Student: The target is a MerR family DNA-binding transcriptional regulator from Actinomycetes.

Target sequence: MTAEISHDRLNDEDYPAYTMGRAAEMLDTTPTFLRALGEAKLITPLRSEGGHRRYSRYQLRIAARARELVDQGTPVDAACRIIILEDQLDEAQRINEELRTAPSGPHRKTDV

Starting binder: MIYANMTLKEKKIALYDLGDAAEDGSFDEVDEFYRQNGDDAEIREIYAEERARYDEVMAERAAA

Predicted structure:
């Protein structure tokens, strides 16, 4: 995901619609948890003109994944690392698949 | 002030949002909210957490 897509539509899940207080309420958690996710670089919310963090719906889903791991007994730092590593693995697998389907075979072209 | 008729849940959300905005350099609104609503134990605990974080952020900025 590219940082801060310049969308202004309400149905865009990347749109930063939720304040920190609302996000904490929706996730049944606290700003301390949400800030820990930011420090771990799992979630980087936008800041409004008033300085408030604004979370997108997508970012709340990521936070919910982290919350679920913590609820199962995973320390919050470990939960963030697990999710970050999973995303990195997924990206590496996508790049690898792209290279396999690109027109760049070392010895596959033998025909006339 | 403008907090009349707010539920405890709404007060907690508002305090969280004020504390988040205070990282831009002013804790005055958080202190004012606390002065009006600080009799509740949950509000006092949240305020203490936000105050400690604000102090840490300000100390970090002063060192930079």
């Amino acid at each position: 995901m590219t940082a801060e897509i310049s969308h202004d539509r309400l149905n865009d899940e990347d749109y930063p619609a939720y304040t920190m207080g609302r996000a904490a309420e929706m996730l049944d958690t606290t700003p301390t948890f949400l800030r820990a996710l930011g420090e771990a670089k799992l979630i980087t919310p936008l800041r409004s003109e008033g300085g408030h963090r604004r979370y997108s719906r997508y970012q709340l889903r990521i936070a919910a994944r982290a919350r679920e791991l913590v609820d199962q007994g995973t320390p919050v730092d470990a939960a963030c690392r697990i999710i970050i590593l999973e995303d990195q693995l997924d990206e590496a697998q996508r790049i690898n698949e792209e290279l396999r389907t690109a027109p760049s075979g070392p010895h596959r072209k033998t025909d006339v | 002030m403008i907090y009349a008729n707010m539920t405890l849940k709404e007060k907690k959300i508002a305090l969280y949002d004020l504390g988040d905005a205070a990282e831009d350099g002013s804790f005055d609104e958080v202190d004012e909210f606390y002065r009006q609503n600080g009799d509740d134990a949950e509000i006092r605990e949240i305020y203490a957490e936000e105050r400690a974080r604000y102090d840490e952020v300000m100390a970090e900025r002063a060192a930079a």

All structures and binding outcomes here are computed, not measured.

The first trial pairs K9I with D17Y in the binder's first helix. K9 grazes target E25, while D17 hydrogen-bonds to target T19 and the G21 backbone. How would engagement change?

Tutor: It is predicted to weaken greatly, with no reliable binding pose. Tyrosine may be too bulky for that polar site, but either change could be responsible.

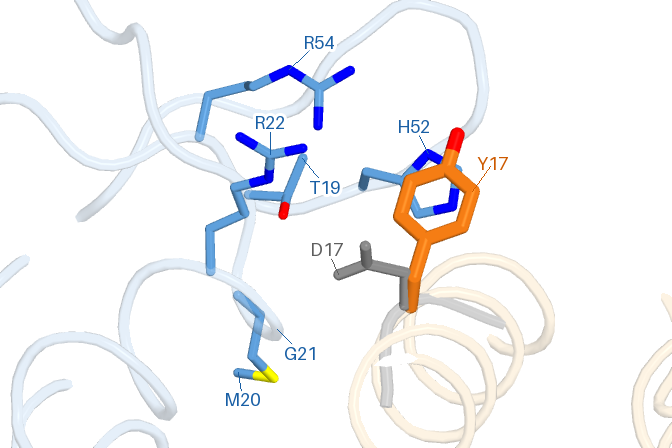
D17Y overlaid on the earlier pose near target T19 and G21, with the old side chain gray, the new orange and target residues blue. Here and below, any dashes link polar atoms that lie close in one sampled model; the description keeps to bonds found in a majority of the models.

Student: Up, down or flat after D17E with D24E? Binder D17 makes those same hydrogen bonds, and D24 skims target G50 and G51.

Tutor: Down, in the prediction, and the pose is uncertain. Both changes keep the charge, so added length at one or both positions is the likely problem.

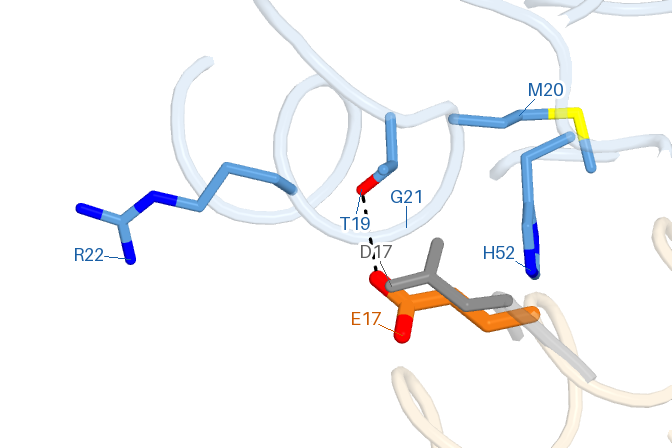
D17E beside target T19, G21 and H52.

Student: Binder I13, in the first helix, rests against target G21, R22 and E25. What is the impact of I13Q?

Tutor: Negative, the prediction says. No clear pose emerges; polar glutamine probably replaces isoleucine's nonpolar packing poorly.

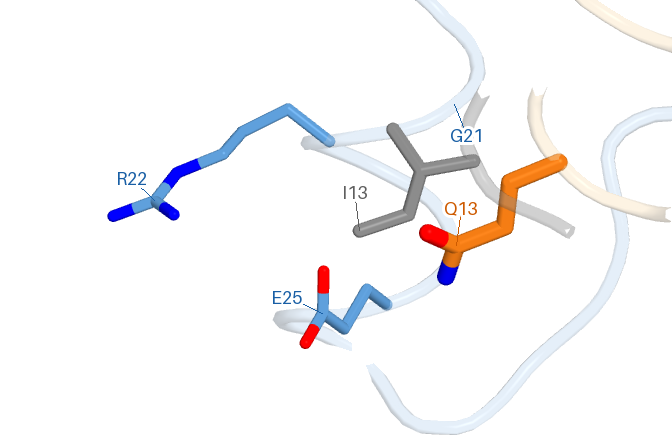
I13Q beside target G21, R22 and E25.

Student: One turn along, binder Y16 lies against target G21, A24 and P31. Should we expect improvement from Y16W?

Tutor: Yes, improvement is expected, and this becomes the current lead. Tryptophan keeps those contacts and reaches target E25 and T30. Its broader ring plausibly covers more of the surface left open by small side chains.

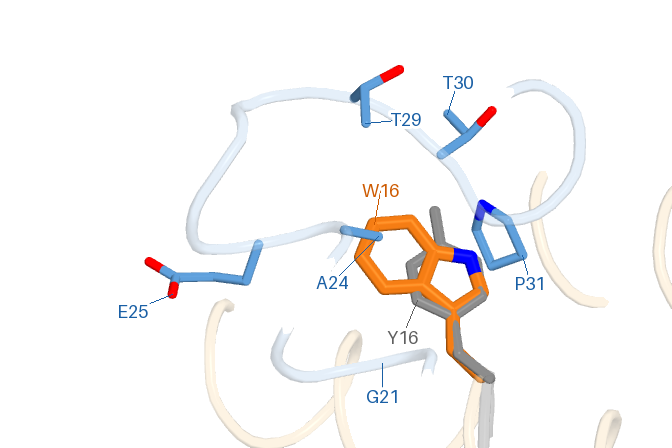
Y16W with target G21, A24, E25, T30 and P31.

Student: Binder E50, in the third helix, forms a salt bridge with target R35. Could E50Q cost some grip?

Tutor: No, the predicted grip stays about the same, and the current lead keeps E50. Glutamine makes no lasting contact, but binder E49 pairs with target R35, which may compensate.

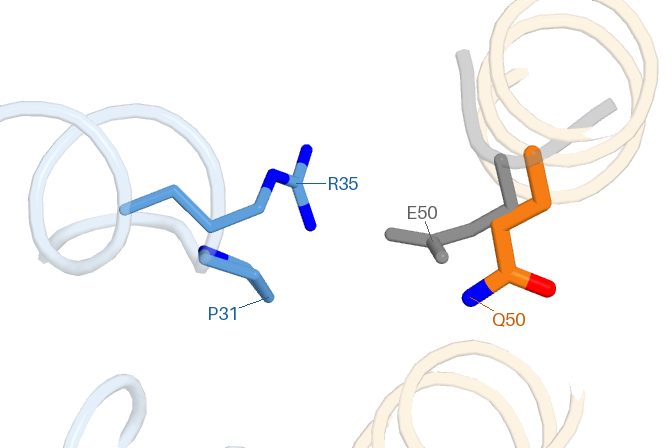
E50Q near target P31 and R35.

Student: Verdict on D24Q? This first-helix aspartate only brushes target G50 and G51.

Tutor: Beneficial, as modelled, so it joins W16 in the current lead. Glutamine settles against target R47 and G51, perhaps helped by its longer reach. Binder D20 also gains a backbone hydrogen bond with target R47, and binder R53 a salt bridge with target E39.

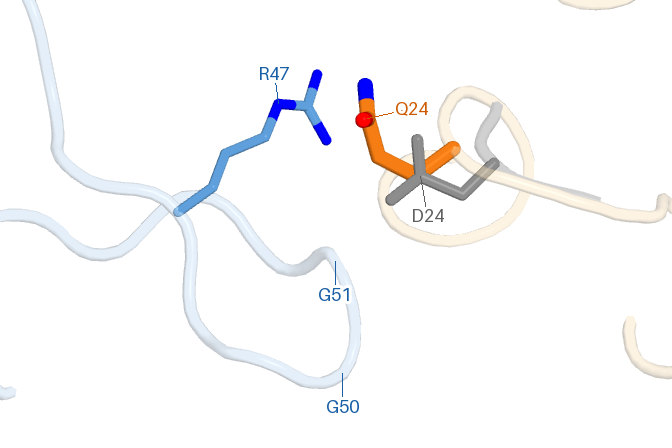
D24Q with target R47, G50 and G51.

Student: How would D20I with E50W change engagement? Binder D20 touches target M20 and forms salt bridges and hydrogen bonds with target R47 and R53. Binder E50 pairs with target R35.

Tutor: Predicted engagement weakens sharply, leaving no dependable pose. Replacing both acids with hydrophobic residues probably deprives the arginines of partners, though the two effects cannot be separated.

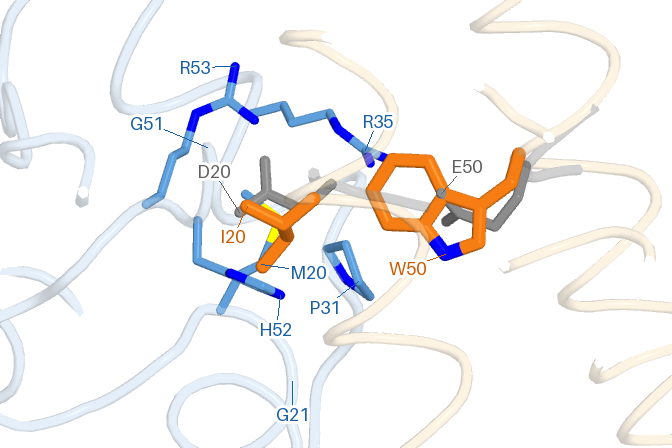
D20I and E50W overlaid on the earlier pose near target M20, R35 and R53.

Student: Up, down or flat after I13N with R53W? Binder I13 touches target G21 and E25. The binder's third-helix R53 leans on target R35 and pairs with target E39.

Tutor: Predicted binding goes down. Asparagine keeps its neighbours and hydrogen-bonds to target E25; tryptophan touches target R35 but forfeits the E39 bridge. Binder E23 loses its bridge to target R35, and binder D17 and D20 lose contacts too. These losses may outweigh the new bond.

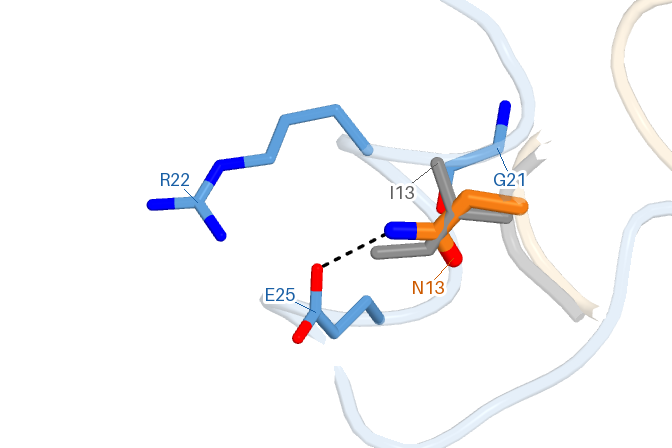
I13N beside target G21, R22 and E25.

Student: What is the impact of D17T with Q24D? Binder D17 now contacts target T19, G21 and H52, and Q24 lies against target R47 and G51.

Tutor: Strongly negative, by prediction. Threonine holds target T19 and G21 but loses H52. The restored aspartate hardly reaches the target, and binder D20 loses its bonds to target R47. Undoing D24Q probably explains part of the decline.

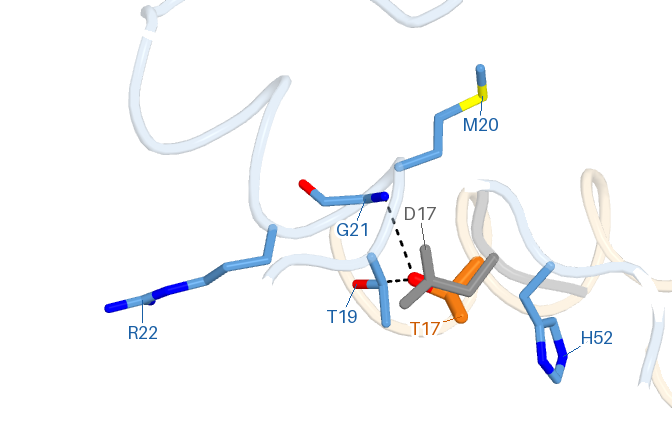
D17T beside target T19, G21 and H52.

Student: Should we expect improvement from D17N with R53N? Binder D17 has those same partners. Binder R53 pairs with target E39 but sits near positively charged target R35 and R53.

Tutor: Yes, improvement is expected, and both enter the current lead. Binder N17 preserves the hydrogen bonds to target T19, G21 and H52, while N53 still touches target R35. Relieving charge repulsion may outweigh the lost salt bridge, but neither change can be credited alone.

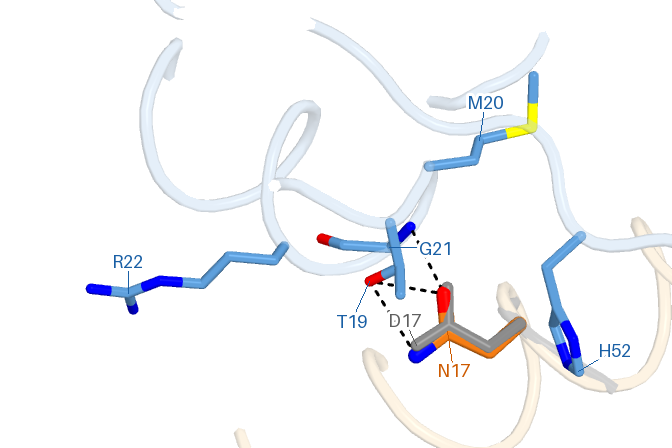
D17N beside target T19, G21 and H52.

Student: Binder E23, in the first helix, forms salt bridges with target R35, R47 and R53. Could E23Q cost some grip?

Tutor: Yes, the predicted grip loosens greatly, with no convincing pose. Glutamine is nearly the same size, which points to the negative charge as what matters.

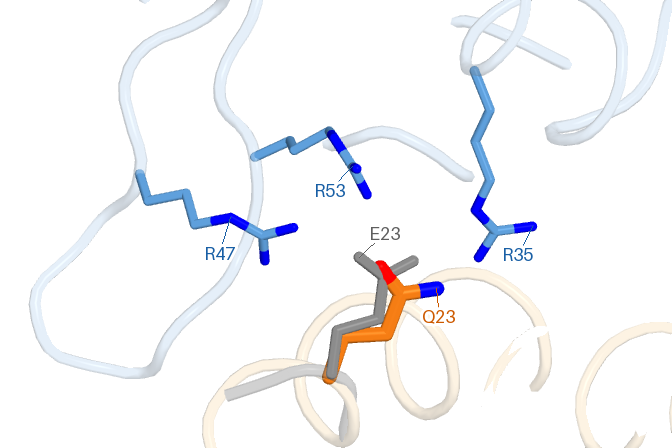
E23Q overlaid on the earlier pose near target R35, R47 and R53.

Student: Verdict on D20K, replacing the binder acid that pairs with target R47 and R53?

Tutor: Highly detrimental, as computed. The binder has no reliable placement, probably because lysine turns attraction to those arginines into repulsion.

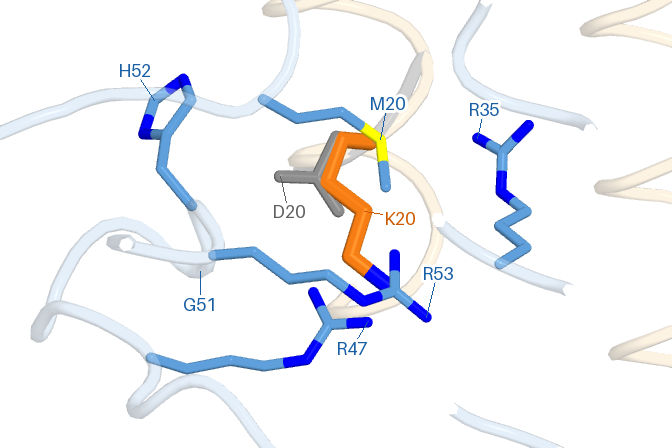
D20K overlaid on the earlier pose near target M20, R47 and R53.

Student: That aspartate also touches target M20. How would D20F change engagement?

Tutor: It is predicted to weaken greatly, again without a clear pose. An aromatic ring can suit methionine, but apparently cannot replace the salt bridges here.

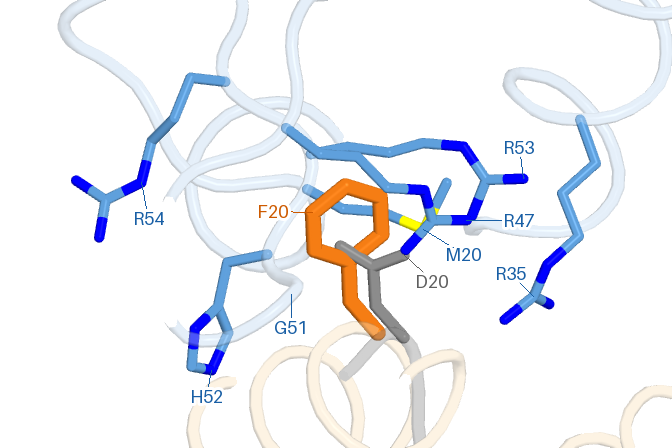
D20F overlaid on the earlier pose near target M20, R47 and R53.

Student: Binder N17 hydrogen-bonds with target T19, G21 and H52. Up, down or flat after N17E?

Tutor: Down, as modelled. Glutamate keeps the bonds to target T19 and H52 but merely touches G21, losing that backbone hydrogen bond. It may be too long to line up.

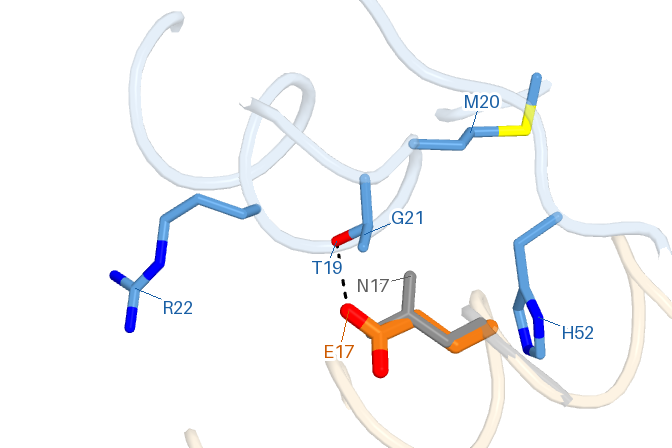
N17E beside target T19, G21 and H52.

Student: What is the impact of W16Q with N17H? Binder W16 covers target G21, A24, T30 and P31, beside N17's hydrogen bonds.

Tutor: The predicted impact is strongly negative, with no trustworthy pose. Losing the broad ring, crowding the polar site with histidine, or both could explain it.

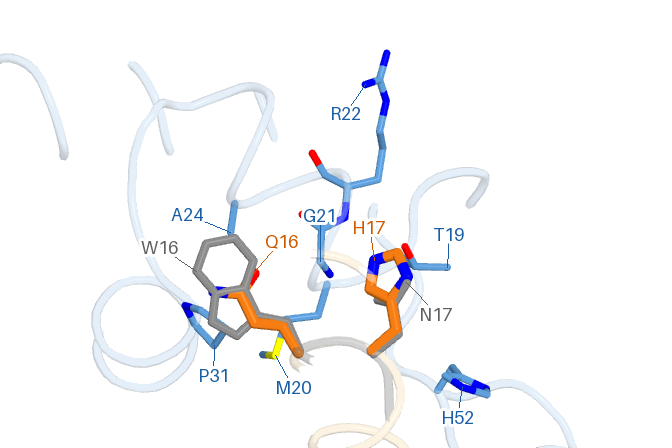
W16Q and N17H overlaid on the earlier pose near target T19, G21, A24 and P31.

Student: Should we expect improvement from D20L, where the binder meets target M20, R47 and R53?

Tutor: No, expect a decline. The binder adopts a different pose, with leucine against target L10, A17 and R54, so this is no evidence that leucine suits the original site.

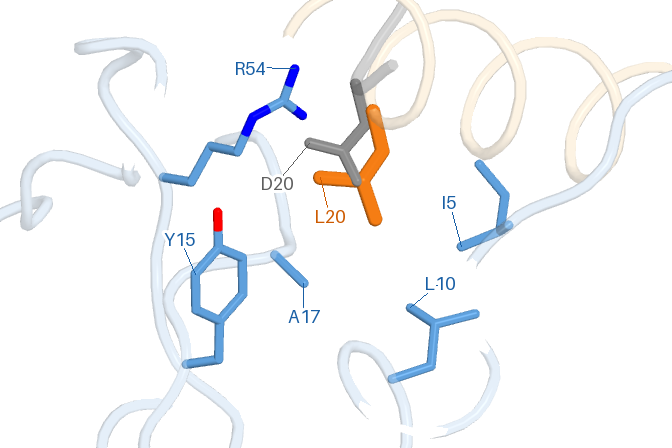
D20L near target L10, A17 and R54, with the old binder overlaid on the new pose.

Student: Could E23F cost some grip? That binder glutamate bridges target R35, R47 and R53.

Tutor: Yes, the predicted grip loosens sharply, and the pose is unresolved. As with glutamine, the missing charge is the likely cause.

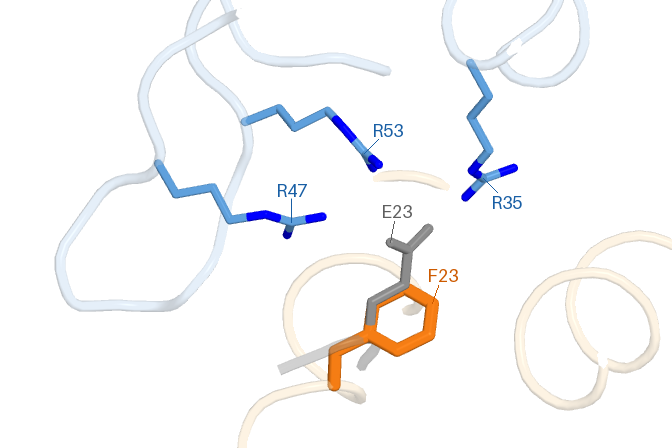
E23F overlaid on the earlier pose near target R35, R47 and R53.

Student: Which design ranks best overall?

Tutor: The one carrying Y16W, D17N, D24Q and R53N, predicted to bind far better than the start, with a confidently modelled interface.

Its sequence: MIYANMTLKEKKIALWNLGDAAEQGSFDEVDEFYRQNGDDAEIREIYAEERANYDEVMAERAAA

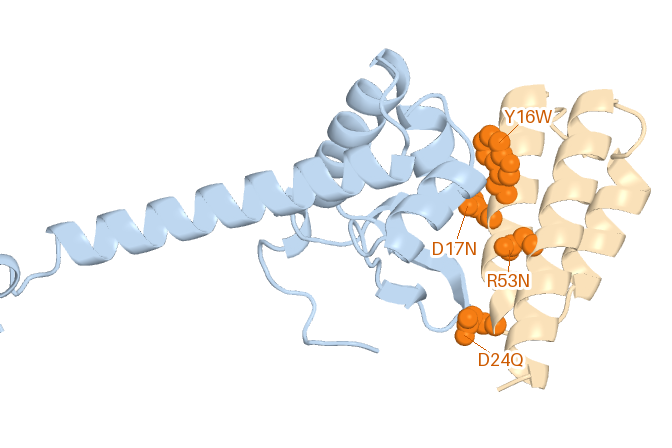
The final complex, with the target pale blue, the binder pale orange and side chains that differ from the start as orange spheres.

Student: What does this target want from a binder?

Tutor: The predictions favor an interface carried by the binder's first helix, with acidic D20 and E23 facing the target's arginine cluster of R35, R47 and R53. On the binder they also favor nonpolar I13, a broad aromatic ring at 16, a short hydrogen-bonding residue such as asparagine or aspartate at 17, and glutamine at 24. In the third helix, E50's charge appears dispensable, and neutral N53 is compatible with the nearby arginines.

They argue against removing or reversing the charge at binder position 20, neutralizing 23, making 13 polar, or putting a longer side chain at 17.